Target, a BLUF domain-containing protein from Gammaproteobacteria (possibly one domain of it): MPTPASEKQFGNSSEILISKTYLSRAVRPFIEEDLESLLVNCRENNAKVNVTGALLHHNDYFMQLLEGTSVEVEAVYARIAADPRHEVMSILFEDEISARFFPDWSMGYRAANMIPSKALNQVYESAKFDSKRFPINDFLMMFSDDK

Starting binder, a 126-residue nanobody: QVQLQESGGGLVQAGGSLRLSCAASGSTSNILLMGWYRQAPGKEREFVAGILINGRTNYADSVKGRFTISRDNAKNTVYLQMNSLKPEDTAVYYCAVFKPEPLSGKPEYFDIKNYWGQGTQVTVSS

In silico complex, binder last:
Amino acid sequence: MPTPASEKQFGNSSEILISKTYLSRAVRPFIEEDLESLLVNCRENNAKVNVTGALLHHNDYFMQLLEGTSVEVEAVYARIAADPRHEVMSILFEDEISARFFPDWSMGYRAANMIPSKALNQVYESAKFDSKRFPINDFLMMFSDDK
Amino acid sequence: QVQLQESGGGLVQAGGSLRLSCAASGSTSNILLMGWYRQAPGKEREFVAGILINGRTNYADSVKGRFTISRDNAKNTVYLQMNSLKPEDTAVYYCAVFKPEPLSGKPEYFDIKNYWGQGTQVTVSS
């Protein structure tokens, strides 16, 4: 049963939260200064438009998750995808969400723990063909404090 | 902090079925993944099945088609339905949860914290 008198309808009731997760590869290895500059810029830009997310970094590969309204996430993604320092390889997830996964971060950052990466590099490269088979569990394990 | 409680293990004949349950309690918001891992004697712990918060599932090739992961959001519980069990499925099965948490002293960074249950034994006899 609706709550007509006690609830204002927001101006545009199409405000839906989405999550967009993608895998990219650095065109050349980032030096620490490039990475820090990227993170500062992402955090400032994301905060201006209430986008939250995370950057997971292993070798030359990044997995980045963005959360927010569709308009803001797509705008932030378009700017990031145009950055010539990396190449987007695959969209892993693009879904409506009911709650943010990373609500406390405009762009959280985590580099991988030491894990042999040769087999995973091949998996990263194959994600161009079938993103649904991307081994998200193995990938997340690389960023865990437990083995 | 997350506490995990598995149940449903036991002894079963080959070809049989078991259903494992894992109830999560504590700080259960912002969980990225719930899943099941297993460890047979003398072997390393291996991934079995996982379910992301958005409902997407992943399976190890060795169990695909025989095992099904599902979740009950109201109970913060994940299930593993194991059908057509083989002696090779004999292992301790662990429930796991992966959750982002802020790093102490570096709030712009996070760690993915994983929590494990104590494990439940599954034994498949021939």

The site spans target strands (Ala54, Leu56, Phe93, Gly108 to Arg110), loops (Phe101, Phe102, Trp105) and helices (Arg43, Ile136 to Phe143). The nanobody starts with CDR1 by target Phe101 and Phe102, CDR2 by Phe93, and CDR3 stretching from Trp105 to Asp146. Numbering is sequential along each chain, with no antibody scheme.

Nothing here is measured: all structures and effects on binding are computed predictions. Each mutant is made from the incumbent, the best design so far, and compared with it.

## Mutant 1: Tyr109 to Glu

Changing the binder's Tyr109 to Glu, in CDR3, improves predicted binding, and the mutant becomes the incumbent. The tyrosine lies against the target's own Tyr109 and makes a backbone hydrogen bond to target Trp105. Glutamate keeps only the former contact, and binder Ile112 also loses its backbone bond with target Asp145. These losses do not explain the gain, but the binder's ring appears dispensable here.

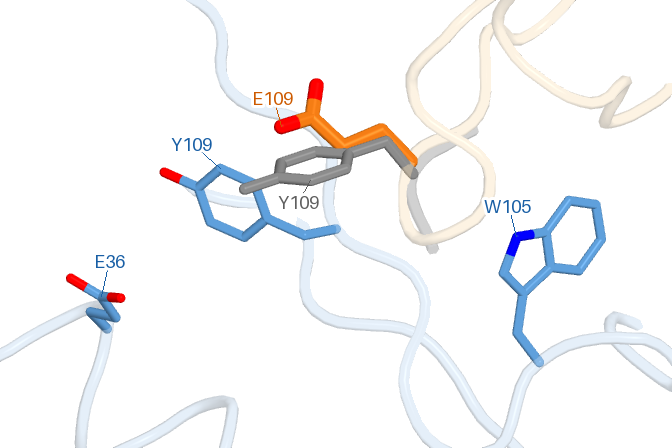
Binder Tyr109 to Glu near target Glu36, Trp105 and Tyr109, with the old side chain gray, the new one orange and target residues blue. Here and below, any dashes link polar atoms that lie close in one sampled model; the discussion ignores those that don't recur across predictions.

## Mutant 2: Ile112 to Val

With Ile112 to Val in the binder's CDR3, predicted binding is greatly reduced. Isoleucine rests against target Phe143, whereas the valine mutant cannot be placed on the target with confidence. Valine is similarly hydrophobic and branched but one carbon shorter, which suggests that reach matters at this spot.

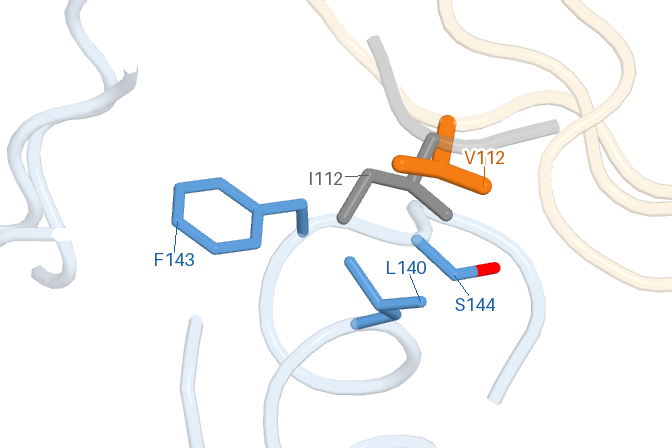
Binder Ile112 to Val, with target Leu140, Phe143 and Ser144.

## Mutant 3: Leu32 to Ala, Phe110 to Leu

This mutant pairs Leu32 to Ala in CDR1 with Phe110 to Leu in CDR3, and ranks far lower. Binder Leu32 touches target Phe101, Phe102 and Leu140. Binder Phe110 nestles among target Ala54, Leu56, Phe102, Trp105 and the strand from Gly108 to Arg110. Both substitutions remove hydrophobic bulk and no reliable complex emerges, so either could be responsible.

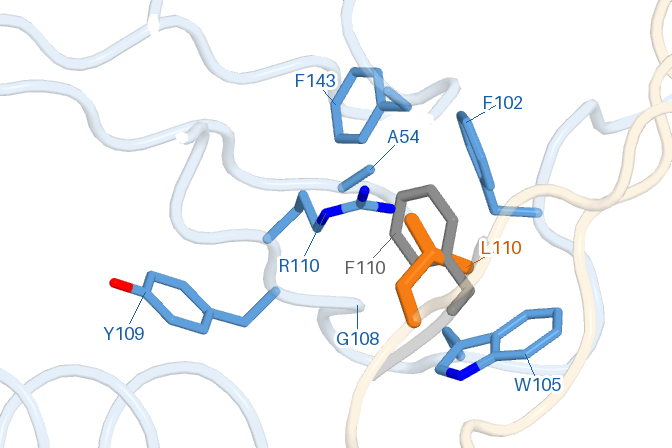
Binder Phe110 to Leu, with target Ala54, Phe102, Trp105, Tyr109 and Phe143.

## Mutant 4: Asn30 to Val, Ile112 to Thr

Predicted binding is sharply reduced by Asn30 to Val in CDR1 together with Ile112 to Thr in CDR3. In the incumbent, these residues meet target Pro103 and Phe143 respectively; the mutant's placement is uncertain. Threonine is as short as valine and more polar, so it could account for the drop, though its effect is not isolated.

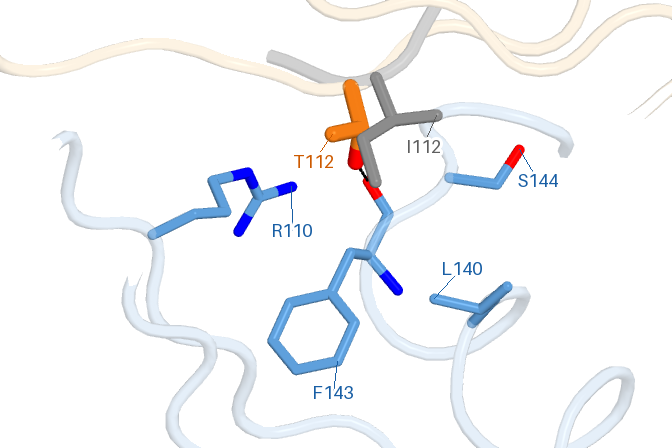
Binder Ile112 to Thr, with target Arg110, Leu140, Phe143 and Ser144.

## Mutant 5: Leu52 to Phe, Pro100 to Ala

Leu52 to Phe in CDR2 and Pro100 to Ala in CDR3 give a mutant that ranks higher, and both are carried forward. Binder residue 52 trades target Phe93 for Met63, Ile136 and Leu140, a nonpolar patch compatible with an aromatic ring. Ala100 retains the proline's contact with target Trp105 but not with Phe102.

Elsewhere, binder Leu33, Ile53 and Glu108 gain contacts with target Leu140, Phe102 and Trp105 respectively, while binder Asn30, Leu32 and Pro107 lose some. The loops seem to resettle, and neither substitution can take the credit alone.

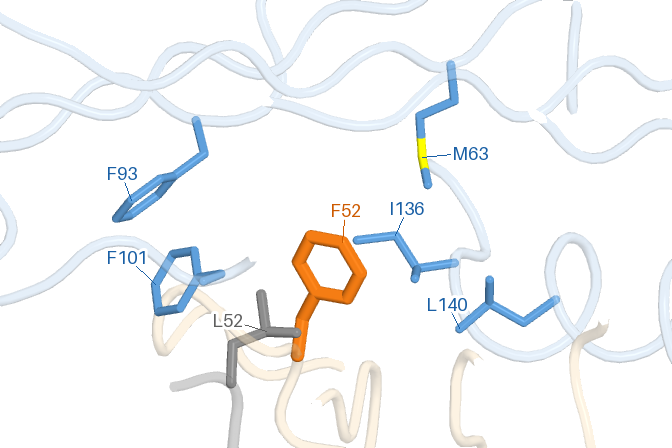
Binder Leu52 to Phe, with target Met63, Phe93, Ile136 and Leu140.

## Mutant 6: Ile53 to Asn

The binder's CDR2 substitution Ile53 to Asn reduces predicted binding. Isoleucine touches target Phe101 and Phe102, asparagine only Phe101. Binder Asn54 also loses Phe101, although binder Asn30 gains a hydrogen bond to that residue's backbone. A polar amide is probably a poorer partner for these rings than a hydrocarbon.

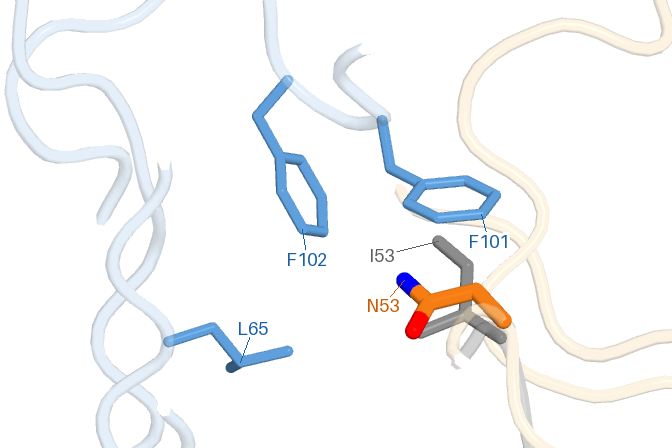
Binder Ile53 to Asn, with target Leu65, Phe101 and Phe102.

## Mutant 7: Asn58 to Trp, Phe110 to Asp

Combining Asn58 to Trp in CDR2 with Phe110 to Asp in CDR3 ranks far lower. Binder Asn58 only grazes target Lys132 and Phe134 to Asn137, while Phe110 occupies the pocket by target Ala54, Leu56 and Trp105. The mutant has no dependable binding mode. Burying a charge in that largely nonpolar pocket would be costly, but the bulky tryptophan may also contribute.

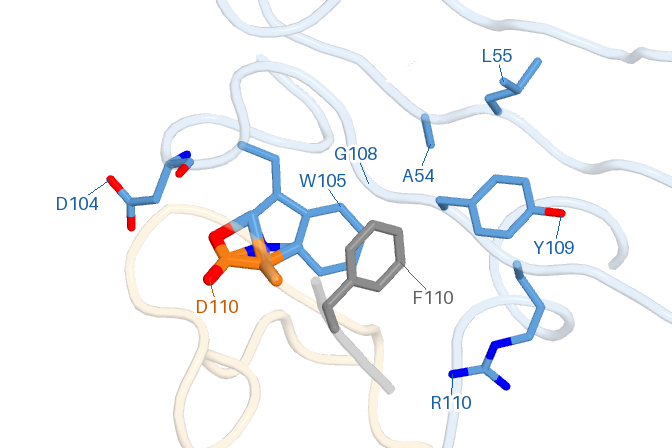
Binder Phe110 to Asp, with target Ala54, Trp105, Tyr109 and Arg110.

## Mutant 8: Phe110 to Asn

On its own, Phe110 to Asn in CDR3 greatly reduces predicted binding. In the incumbent, the ring fills its pocket while the residue's backbone hydrogen-bonds to the backbone of target Tyr109. With asparagine, the complex is no longer modelled convincingly. Since asparagine could make the same backbone bond, the large hydrophobic side chain is likely what holds this segment in place.

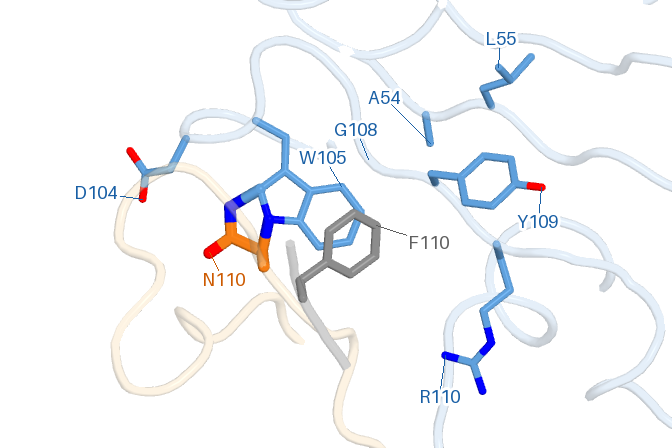
Binder Phe110 to Asn, with target Ala54, Leu55, Trp105 and Tyr109.

## Mutant 9: Phe98 to Trp

The mutant carrying Phe98 to Trp, early in CDR3, ranks lower. Phenylalanine lies against target Leu140 and Met141 on a helix; tryptophan keeps only Met141. Binder framework residue Tyr37 loses target Met141, and binder Asn54 exchanges its contact with target Phe101 for a hydrogen bond to Thr21. The larger ring may fit poorly and shift its neighbours.

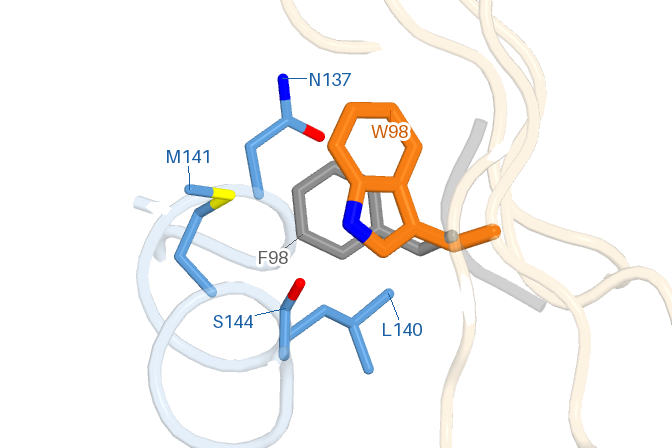
Binder Phe98 to Trp, with target Asn137, Leu140, Met141 and Ser144.

## Mutant 10: Ser104 to Pro

Predicted binding is reduced by Ser104 to Pro in the binder's CDR3. Neither residue touches the target consistently, and the only change is a new contact between binder Arg56 and target Phe93, so contacts do not explain the result. Proline might restrict the loop's backbone unfavorably.

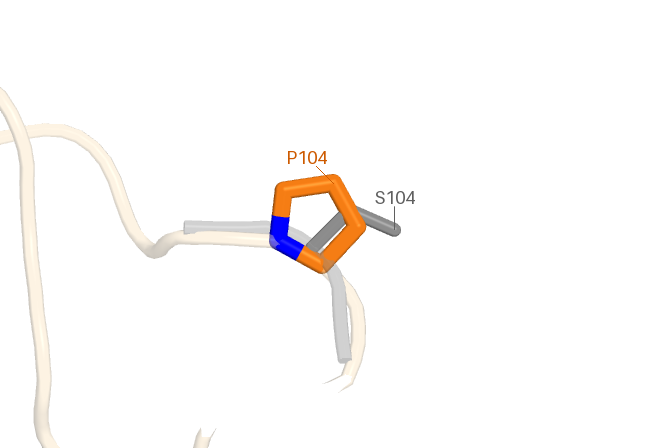
Binder Ser104 to Pro, with no target residue near enough to be drawn.

## Mutant 11: Asn54 to Ser, Ile112 to Val

Asn54 to Ser in CDR2, alongside Ile112 to Val in CDR3, ranks far lower. In the incumbent, Asn54 sits against target Phe93 and Phe101, and Ile112 reaches target Leu56 as well as Phe143. The mutant's position on the target is unresolved. Valine alone had the same effect earlier, so little can be learned about serine.

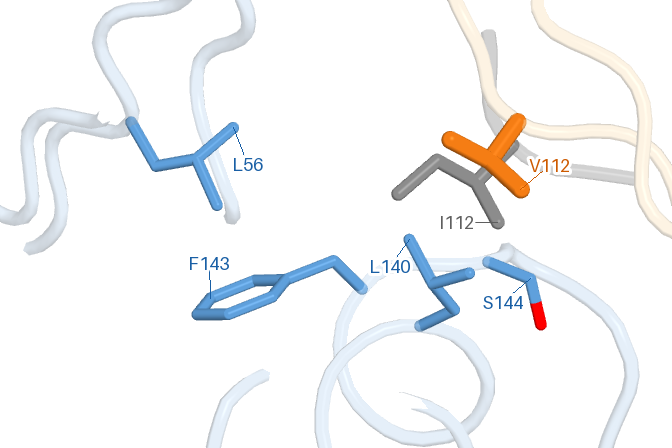
Binder Ile112 to Val, with target Leu56, Leu140, Phe143 and Ser144.

## Mutant 12: Phe110 to Gly

Phe110 to Gly, in the binder's CDR3, leaves predicted binding much reduced. Glycine has no side chain to offer target Ala54, Leu56 or Trp105, and it makes the loop more flexible. No trustworthy complex is obtained. As with asparagine, the missing ring is the simplest explanation.

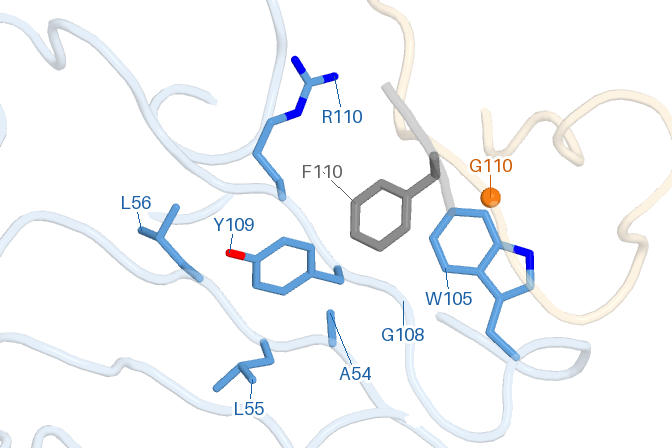
Binder Phe110 to Gly, with target Ala54, Leu56, Trp105 and Tyr109.

## Mutant 13: Asn54 to Tyr, Phe110 to Ala

With Asn54 to Tyr in CDR2 and Phe110 to Ala in CDR3, the design ranks far lower. It cannot be positioned reliably, so whether tyrosine suits the asparagine's neighbours, target Phe93 and Phe101, remains open. Alanine's methyl group would leave most of the pocket by target Trp105 empty, which is probably enough to explain the fall.

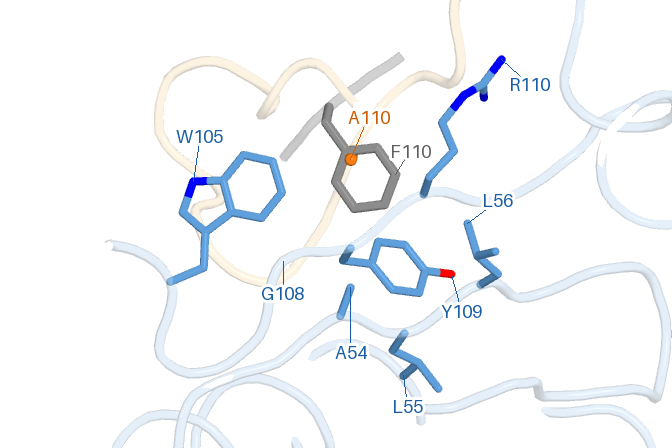
Binder Phe110 to Ala, overlaid on the incumbent's pose, with target Ala54, Leu56, Trp105 and Tyr109.

## Mutant 14: Leu33 to Tyr, Asn54 to Gln

Leu33 to Tyr in CDR1 plus Asn54 to Gln in CDR2 improves predicted binding, making this the new incumbent. Tyr33 keeps the leucine's contacts with target Asn137 and Leu140 and adds Ile136, covering more of the helix. Gln54 stays against target Phe93 and Phe101, and its longer side chain hydrogen-bonds to target Ser19.

Binder Phe52 also gains target Leu65, while binder Leu32 loses target Leu140 and binder Ile53 loses target Phe102. Extra reach at either substituted position could explain the gain.

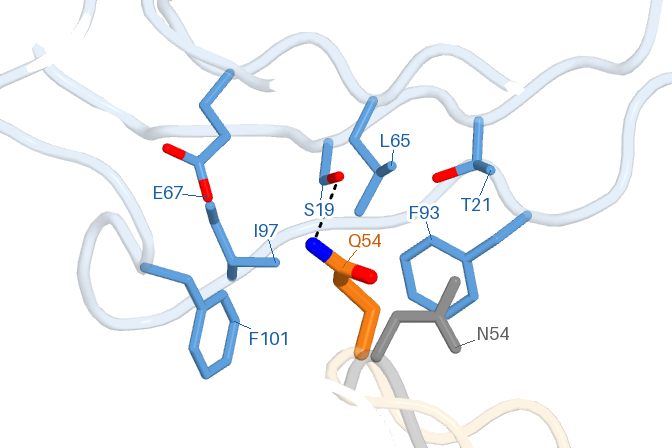
Binder Asn54 to Gln, with target Ser19, Thr21, Phe93 and Phe101.

## Mutant 15: Asn58 to Ala, Glu108 to Lys

Predicted binding is strongly reduced when Asn58 to Ala in CDR2 accompanies Glu108 to Lys in CDR3. Binder Asn58 now hydrogen-bonds to target Asn137. Binder Glu108 forms a salt bridge with target Arg43, hydrogen-bonds to the backbone of target Ser106 and Met107, and pairs its own backbone with that of target Tyr109.

The mutant yields no credible pose. Lysine would bring a positive charge up to the arginine, a likely cause, but alanine also gives up a hydrogen bond and the effects cannot be separated.

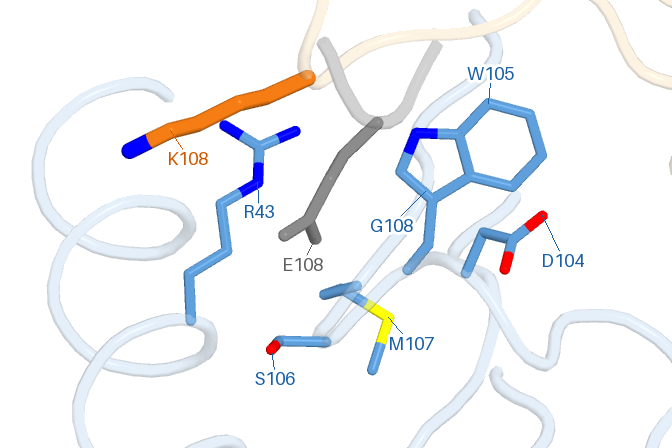
Binder Glu108 to Lys, with target Arg43, Trp105, Ser106 and Met107.

## Mutant 16: Phe52 to Leu

Phe52 to Leu, which restores the starting CDR2 residue, ranks higher and is kept. Phenylalanine touches target Met63, Leu65 and Ile136; leucine only Ile136. However, binder Leu32 gains target Leu56 and Leu140, and binder Arg56 gains target Phe93, while binder Glu108 loses a contact with target Met107.

The smaller residue may let its neighbours sit closer. This hints that Pro100 to Ala drove the gain in mutant 5, although positions 33 and 54 have changed since.

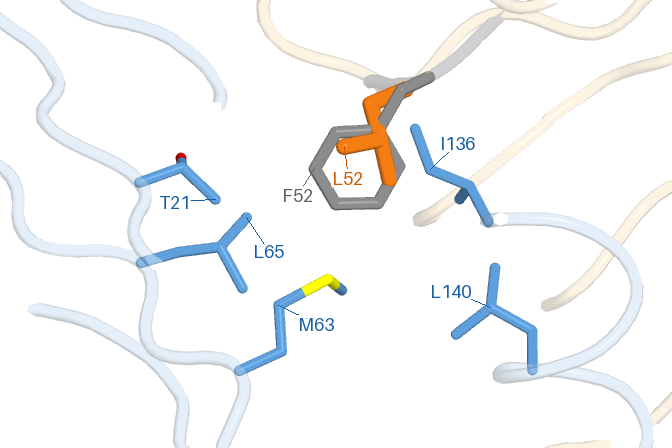
Binder Phe52 to Leu, with target Met63, Leu65, Ile136 and Leu140.

## The resulting design

Mutant 16 is the best overall, ranking far higher than the start with a confidently predicted interface. It carries Leu33 to Tyr, Asn54 to Gln, Pro100 to Ala and Tyr109 to Glu. In this complex, binder Gln54 hydrogen-bonds to target Thr21 instead of Ser19.

Final sequence: QVQLQESGGGLVQAGGSLRLSCAASGSTSNILYMGWYRQAPGKEREFVAGILIQGRTNYADSVKGRFTISRDNAKNTVYLQMNSLKPEDTAVYYCAVFKAEPLSGKPEEFDIKNYWGQGTQVTVSS

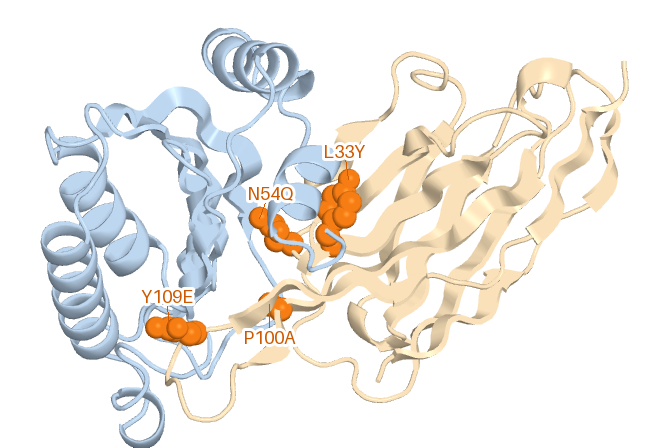
The whole final complex, with the target pale blue, the binder pale orange and side chains that differ from the start as orange spheres.

## What this target wants

The predictions favor an interface anchored by CDR3. Binder position 110 wants phenylalanine in the pocket by target Ala54, Leu56 and Trp105, and position 112 wants isoleucine's reach toward target Leu56 and Phe143. Glutamate at 108 complements target Arg43 and the nearby backbone, though the evidence comes from a double mutant. Binder Asp111 pairs with target Arg110 but is untested.

Around this anchor, the predictions favor well-fitted hydrophobic side chains on the binder: Ile53 against target Phe101, Phe98 against target Leu140 and Met141, and Leu52 against target Ile136. Tyr33 and Gln54 are favored as a pair, Glu109 is preferred to tyrosine, and Ala100 is compatible with target Trp105.

The changes to avoid on the binder are smaller or polar residues at 110 and 112, asparagine at 53, tryptophan at 98, proline at 104 and probably a positive charge at 108. At position 52, the larger ring touches more of the target yet ranks lower in the final setting, so the fit of the neighbouring residues appears to matter too.